# A minibinder against a Burkholderia phosphopantetheine-binding protein

A helical tyrosine stood out on the target, the phosphopantetheine-binding protein of Burkholderia pseudomallei: the second and third helices of the starting 82-residue minibinder converged on it.

Target sequence: WRGGARARTLRRIEGGAQPRGQAARTALQRELADLWERLLQVGQIGVTDDFFVLGGQSLKAIEMVAEVGRRYGVKIQLRQFYENPTIRYLETLLTERA

Starting binder: MVSKSKLKAFISAFAKEEDEEESEGSKEAALENEDDVADLIEFALEVALSGEPDPKDLKIYSRIRKSFGSFFKAFVEALKEE

Co-folded model of the target and the binder:
């Protein structure tokens, strides 16, 4: 069986087999997803997706954390991001520190 | 003192070795946030030298090692030999 070769479109099967990486539900999650899409050049980023699995590297992670700190006024340490490199965790850091 | 010097050299060499479509912002962010980068590397070194590292710390270490690539391994080896 060889149907999986063209699974890119089928991976986004409408109404059913969506990835468990949740789509952004809040304005903050959307903003972070937009930032990641720009940095990583990848669409359809879920809020539980791993930054480094999506193609992120240390330089991009450094830039992302610096931009988040500048944009939201909350200093995120690189080590905190490396503990759980997801938008969902970033969101908790941005809201819990407040 | 010496470790700050070596960390700055590491960050500078790493940022310069941007072979792909690196962004100028990524390079500048690394150089302007040296303390944060140094803190991350020091944590990774501590885990690497631990006799019984916490599994959670090993996961973080693995991400650091992979995300910095061969530069991290080379840096660790240089520090061990000195």
């Amino acid at each position: 069986w060889r149907g999986g070769a063209r699974a890119r479109t089928l991976r986004r099967i409408e109404g059913g087999a969506q990835p468990r990486g949740q789509a952004a539900r809040t304005a903050l999650q959307r903003e972070l997803a937009d930032l990641w899409e720009r940095l990583l050049q990848v669409g359809q980023i879920g809020v539980t997706d791993d930054f480094f699995v999506l193609g992120g590297q240390s330089l991009k992670a450094i830039e992302m954390v610096a931009e988040v700190g500048r944009r939201y006024g909350v200093k995120i340490q690189l080590r905190q991001f490396y503990e759980n490199p997801t938008i969902r965790y970033l969101e908790t850091l941005l809201t819990e520190r407040a | 003192m010496v470790s700050k010097s070596k960390l700055k050299a590491f960050i500078s060499a790493f940022a310069k070795e941007e072979d792909e479509e690196e962004s100028e912002g990524s390079k500048e962010a690394a150089l302007e946030n040296e303390d944060d980068v140094a803190d991350l590397i020091e944590f990774a070194l501590e885990v690497a030298l631990s006799g019984e590292p916490d599994p959670k710390d090993l996961k973080i270490y693995s991400r650091i090692r992979k995300s910095f690539g061969s530069f991290f391994k080379a840096f660790v080896e240089a520090l061990k030999e000195e």

All structures were predicted, and every verdict on binding was computed from their interfaces rather than measured. Substitutions were always in the binder, and each design was compared with its parent, the best design up to that point.

## 1. Position 40

With isoleucine in place of Leu40, the design was predicted to be an inferior binder. From helix 2, leucine had rested against target Leu78, Arg79 and Tyr82. Isoleucine missed Arg79, and binder Asp36 lost target Gln77 and Leu78, suggesting that branching near the backbone fitted poorly.

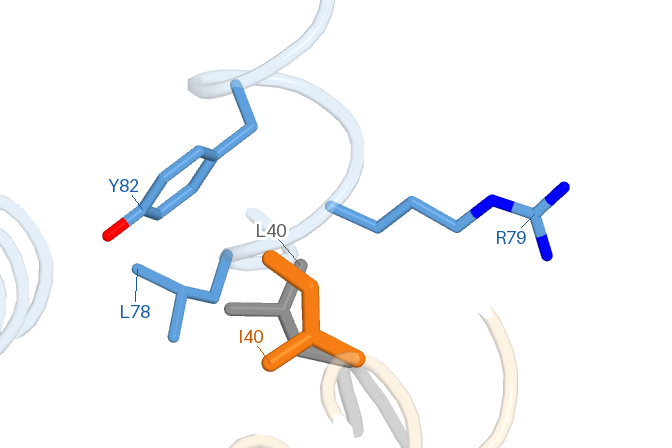
Isoleucine (orange) in place of Leu40 (gray), beside target Leu78, Arg79 and Tyr82 (blue). Dashes in these pictures mark polar contacts in a single prediction; the text counts only contacts that most of the models share.

## 2. Position 26

Glutamine in place of Ser26 retained the parent's predicted affinity and was not adopted. This helix 2 position still hydrogen-bonded to target Glu63, although it left target Leu59 and binder Ser23 lost its own bond to that glutamate.

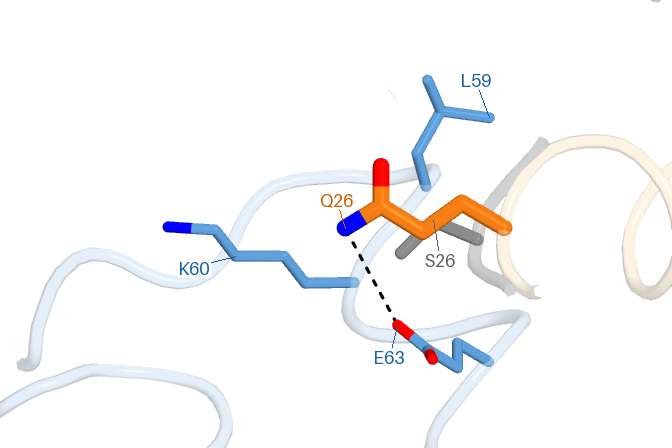
Glutamine in place of Ser26, near target Leu59, Lys60 and Glu63.

## 3. Positions 19, 30, 36 and 37

Relative to the parent, proline in place of Asp19, valine in place of Ala30, serine in place of Asp36 and isoleucine in place of Val37 made a better predicted binder. All were carried forward.

The larger Ile37 reached target Leu78 as well as Ile62, while Ser36 kept the hydrogen bond to that leucine's backbone. Val30 stayed against target Ile62, and Pro19, in a loop, made no lasting contact. Binder Phe14 gained target Ile62, and binder Glu32 and Asp39 formed salt bridges with target Arg70 and Arg79, though some hydrogen bonding to target Glu63 disappeared. Fuller hydrophobic packing may have helped, but no substitution was isolated.

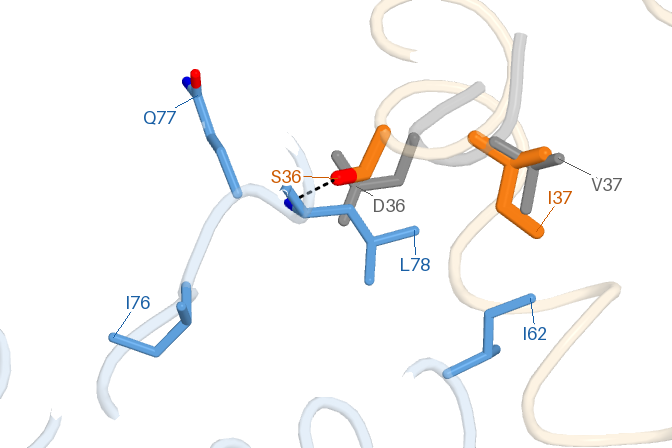
Serine in place of Asp36 and isoleucine in place of Val37, with target Ile62, Gln77 and Leu78.

## 4. Positions 18, 40, 43 and 68

The design with leucine in place of Glu18, methionine in place of both Leu40 and Phe43, and tyrosine in place of Phe68 was dropped: its computed binding was far worse. It could not be placed reliably on the target. Binder Leu40, Phe43 and Phe68 had together covered target Ser58, Leu78, Arg79 and Tyr82, so several supports may have been disturbed.

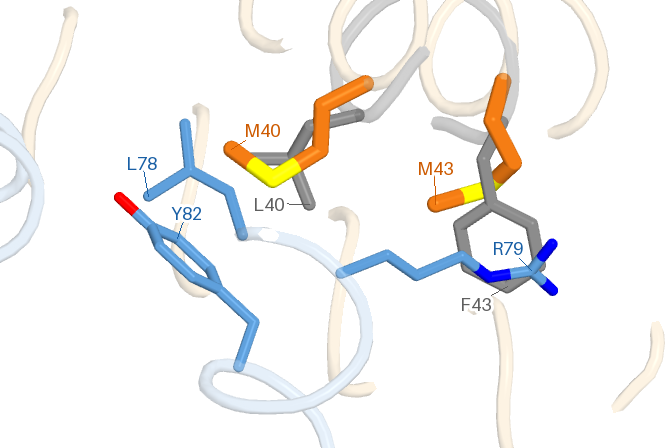
Methionine in place of Leu40 and Phe43, with target Leu78, Arg79 and Tyr82.

## 5. Positions 14, 30, 32 and 63

For isoleucine in place of Phe14, alanine in place of Val30, asparagine in place of Glu32 and leucine in place of Arg63, modelled binding was far weaker than the parent's. From helix 3, Arg63 had paired with target Asp50 and hydrogen-bonded to the backbone of target Tyr82 and Glu83. Leucine offered only nonpolar contact, with target Phe52 and Tyr82. Ile14 kept only target Leu59, Ala30 grazed target Ile62, and Asn32 lost the salt bridge, so the cause could not be singled out.

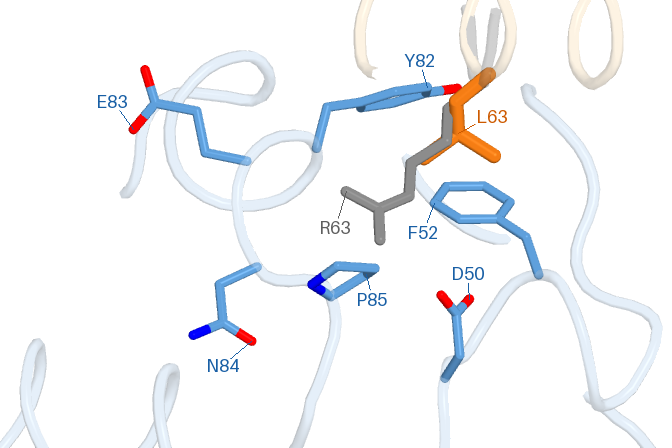
Leucine in place of Arg63, with target Asp50, Phe52, Tyr82 and Glu83.

## 6. Positions 39, 43, 60 and 63

With histidine in place of Asp39, tyrosine in place of Phe43, valine in place of Ile60 and glutamate in place of Arg63, the binder was predicted to be far inferior. No dependable complex emerged. Glutamate may have been repelled by target Asp50, and histidine removed the negative charge paired with target Arg79.

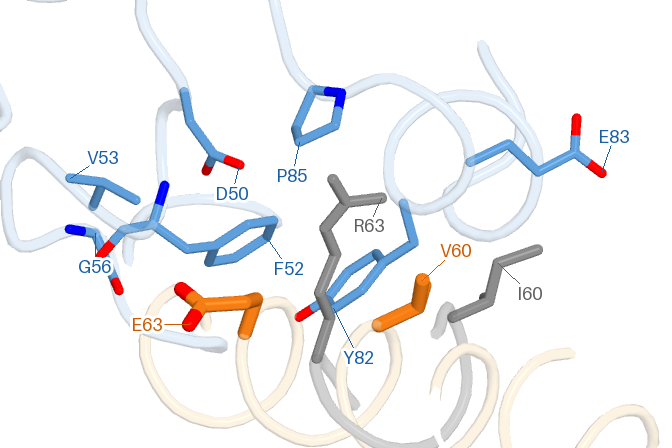
Glutamate in place of Arg63 and valine in place of Ile60, overlaid on the parent's pose near target Asp50, Tyr82 and Glu83.

## 7. Positions 39 and 68

Phenylalanine in place of Asp39 and threonine in place of Phe68 greatly diminished predicted affinity and left the binder's position uncertain. Losing the charge opposite target Arg79, the helix 3 ring against target Ser58, or both could have been responsible.

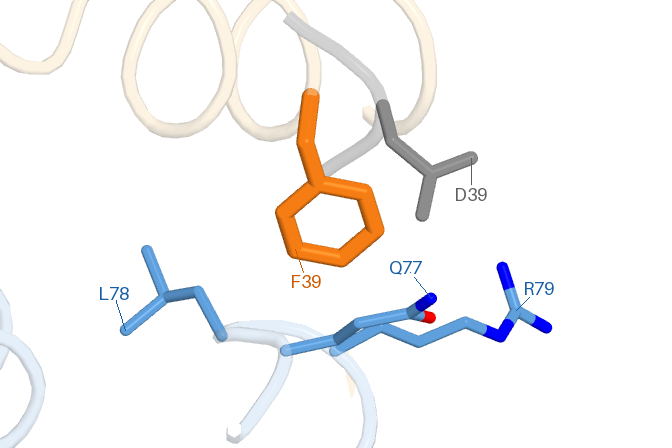
Phenylalanine in place of Asp39, with target Gln77, Leu78 and Arg79.

## 8. Positions 26 and 32

Compared with the parent, aspartate in place of both Ser26 and Glu32 made a far poorer predicted binder. Asp26 put a negative charge beside target Glu63, probably turning a hydrogen bond into repulsion. The shorter Asp32 no longer held target Arg70, and binder Phe14, on helix 1, lost target Ser58, Leu59 and Ile62.

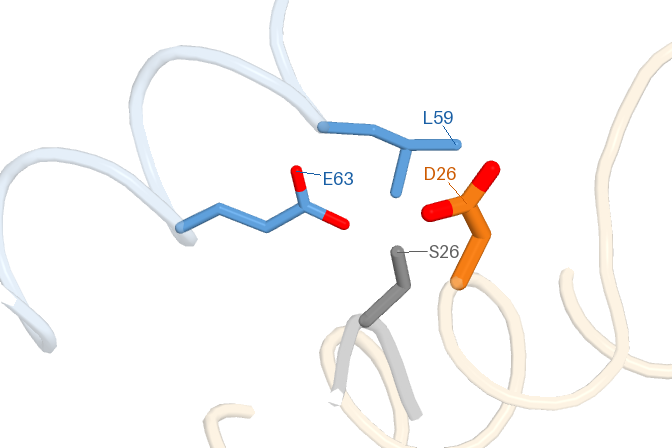
Aspartate in place of Ser26, with target Leu59 and Glu63.

## 9. Position 26

Glutamine in place of Ser26, now on the newer parent, brought neither predicted gain nor loss, and serine stayed. Glutamine lay against target Leu59 and Glu63 without serine's hydrogen bond, suggesting that a neutral polar residue sufficed here.

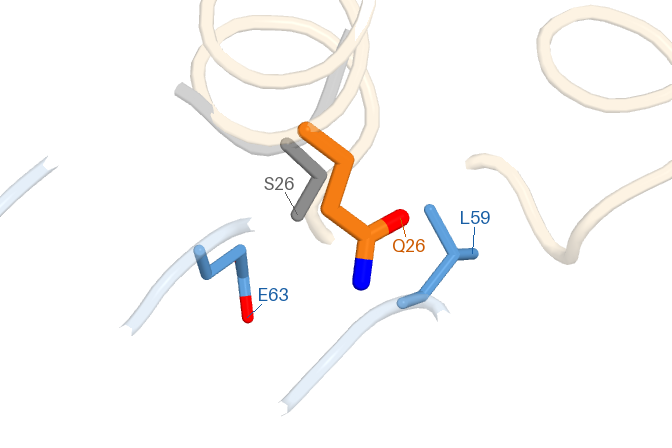
Glutamine in place of Ser26, with target Leu59 and Glu63.

## 10. Positions 33 and 60

For glutamate in place of Asn33 and threonine in place of Ile60, computed binding was stronger than the parent's, and both were kept. Asn33, on helix 2, had only brushed target Val65 and Ala66. The longer glutamate settled against target Ile62 and Ala66, perhaps through its methylene groups, while binder Val30 lost that isoleucine. Thr60 preserved helix 3's contact with target Tyr82 and Glu83. Either substitution could have supplied the gain.

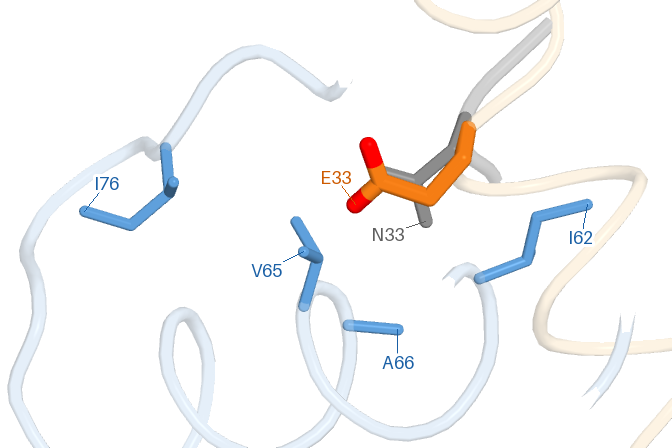
Glutamate in place of Asn33, with target Ile62, Val65 and Ala66.

## 11. Positions 40 and 63

With isoleucine in place of both Leu40 and Arg63, the design was expected to bind far worse, and its docking was unresolved. Ile40 had already fared poorly alone, and Ile63 could not reproduce arginine's salt bridge to target Asp50 or its hydrogen bonds.

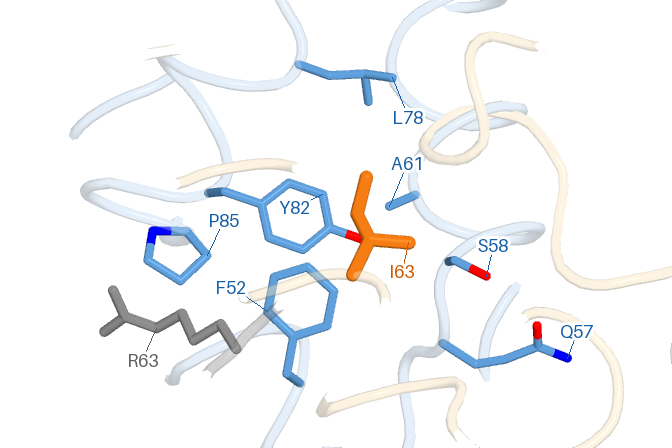
Isoleucine in place of Arg63, overlaid on the parent's pose near target Phe52, Tyr82 and Pro85.

## 12. Positions 25 and 39

Lysine in place of Gly25 and tyrosine in place of Asp39 sharply diminished modelled affinity, leaving no trustworthy arrangement. Gly25, on helix 2, had only skimmed target Glu63. Removing the acidic partner of target Arg79 was again a plausible cause, though not an isolated one.

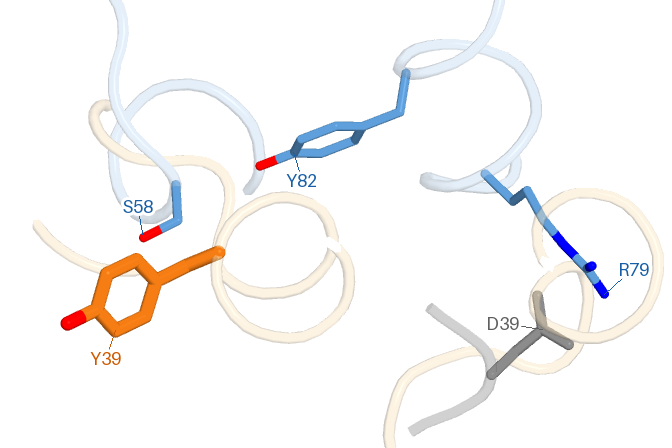
Tyrosine in place of Asp39, overlaid on the parent's pose near target Ser58, Arg79 and Tyr82.

## 13. Positions 25, 33, 37 and 43

Relative to the parent, phenylalanine in place of Gly25, lysine in place of Glu33, methionine in place of Ile37 and tryptophan in place of Phe43 made a poorer predicted binder. The contacts did not readily explain this. These positions kept their partners, Phe25 leaned on target Glu63, and Lys33 added a hydrogen bond to the backbone of target Ile76. Target Ile62 lost binder Phe14 but regained binder Val30.

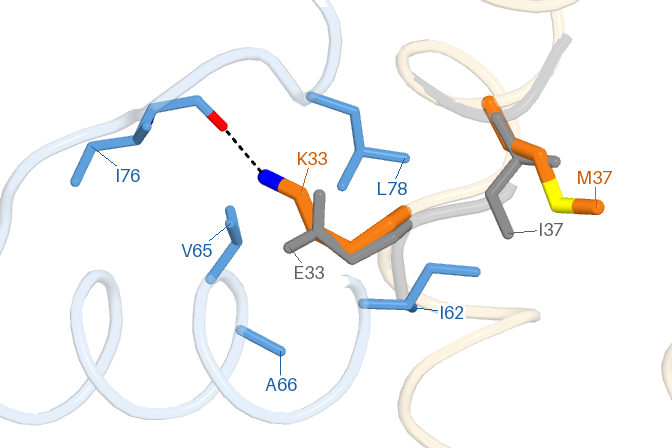
Lysine in place of Glu33 and methionine in place of Ile37, with target Ile62, Ala66, Ile76 and Leu78.

## 14. Positions 32 and 37

The design with valine in place of Glu32 and tyrosine in place of Ile37 was dropped for worse predicted binding. Valine gave up the salt bridge to target Arg70. Tyrosine added a hydrogen bond to target Ser58 but may have crowded its neighbours: binder Phe14 lost target Ile62, and binder Ser36 no longer nestled against target Leu78.

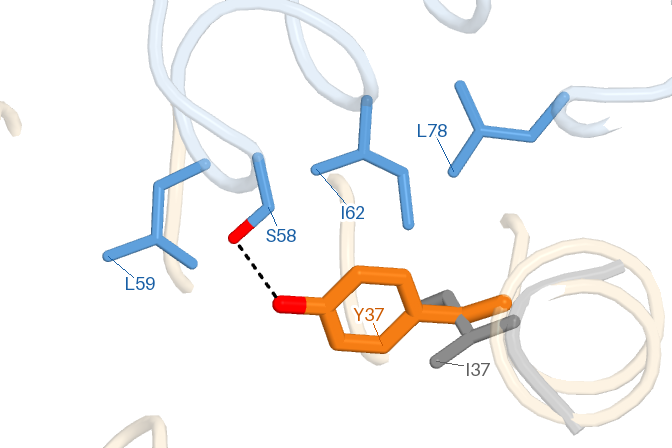
Tyrosine in place of Ile37, with target Ser58, Ile62 and Leu78.

## 15. Position 45

For valine in place of Leu45, predicted binding was stronger than the parent's, and the substitution was carried forward. Neither residue made steady contact with the target, so any benefit was presumably indirect, perhaps through how helix 2 sat within the binder.

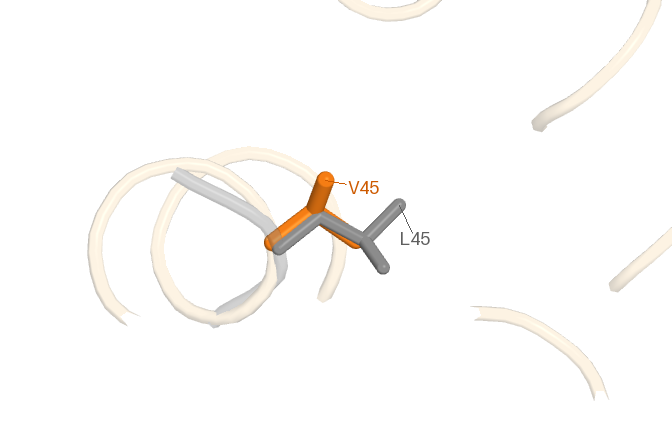
Valine in place of Leu45, with no target residue near enough to draw.

## 16. Positions 43 and 63

With valine in place of Phe43 and tyrosine in place of Arg63, the binder was predicted to be far inferior and had no reliable placement. Valine offered less surface to target Arg79, and tyrosine lacked the charge to pair with target Asp50. Either might have mattered.

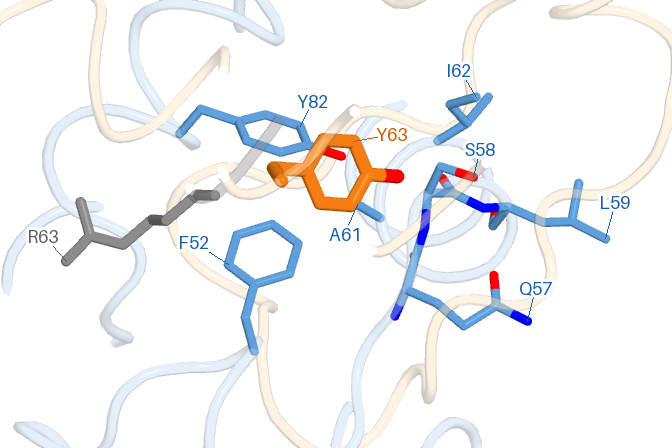
Tyrosine in place of Arg63, overlaid on the parent's pose near target Phe52, Ser58 and Tyr82.

## The final design and the target's preferences

Design 15 was the best overall, with far better predicted binding than the start. It had acquired Pro19, Val30, Glu33, Ser36, Ile37, Val45 and Thr60.

Final binder: MVSKSKLKAFISAFAKEEPEEESEGSKEAVLEEEDSIADLIEFAVEVALSGEPDPKDLKTYSRIRKSFGSFFKAFVEALKEE

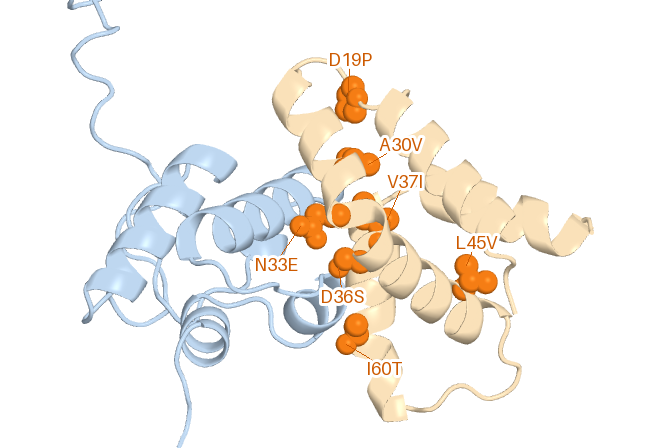
The final complex, with the target pale blue, the binder pale orange and side chains changed from the start as orange spheres.

The predictions favored a hydrophobic face of binder Phe14, Ile37 and Leu40 across target Leu59, Ile62, Leu78 and Tyr82, flanked by the rings of binder Phe43 and Phe68. They favored arginine at binder position 63, reaching target Asp50 and the backbone around Tyr82. Every design replacing it fared far worse, though each carried other substitutions. The same held for binder Asp39, although its salt bridge, like Glu32's, was not among the final contacts.

The favored binder also had a small polar residue at 36 bonding to the backbone of target Leu78, glutamate at 33 against target Ile62 and Ala66, and valine at 45, away from the interface. Binder Ile64 and Ser67 met target Tyr82 but were never varied. Position 26 accepted neutral serine or glutamine. The predictions disfavored isoleucine at 40 and, less certainly, an acid facing target Glu63, replacement of binder Glu32, and longer or bulkier side chains at 37.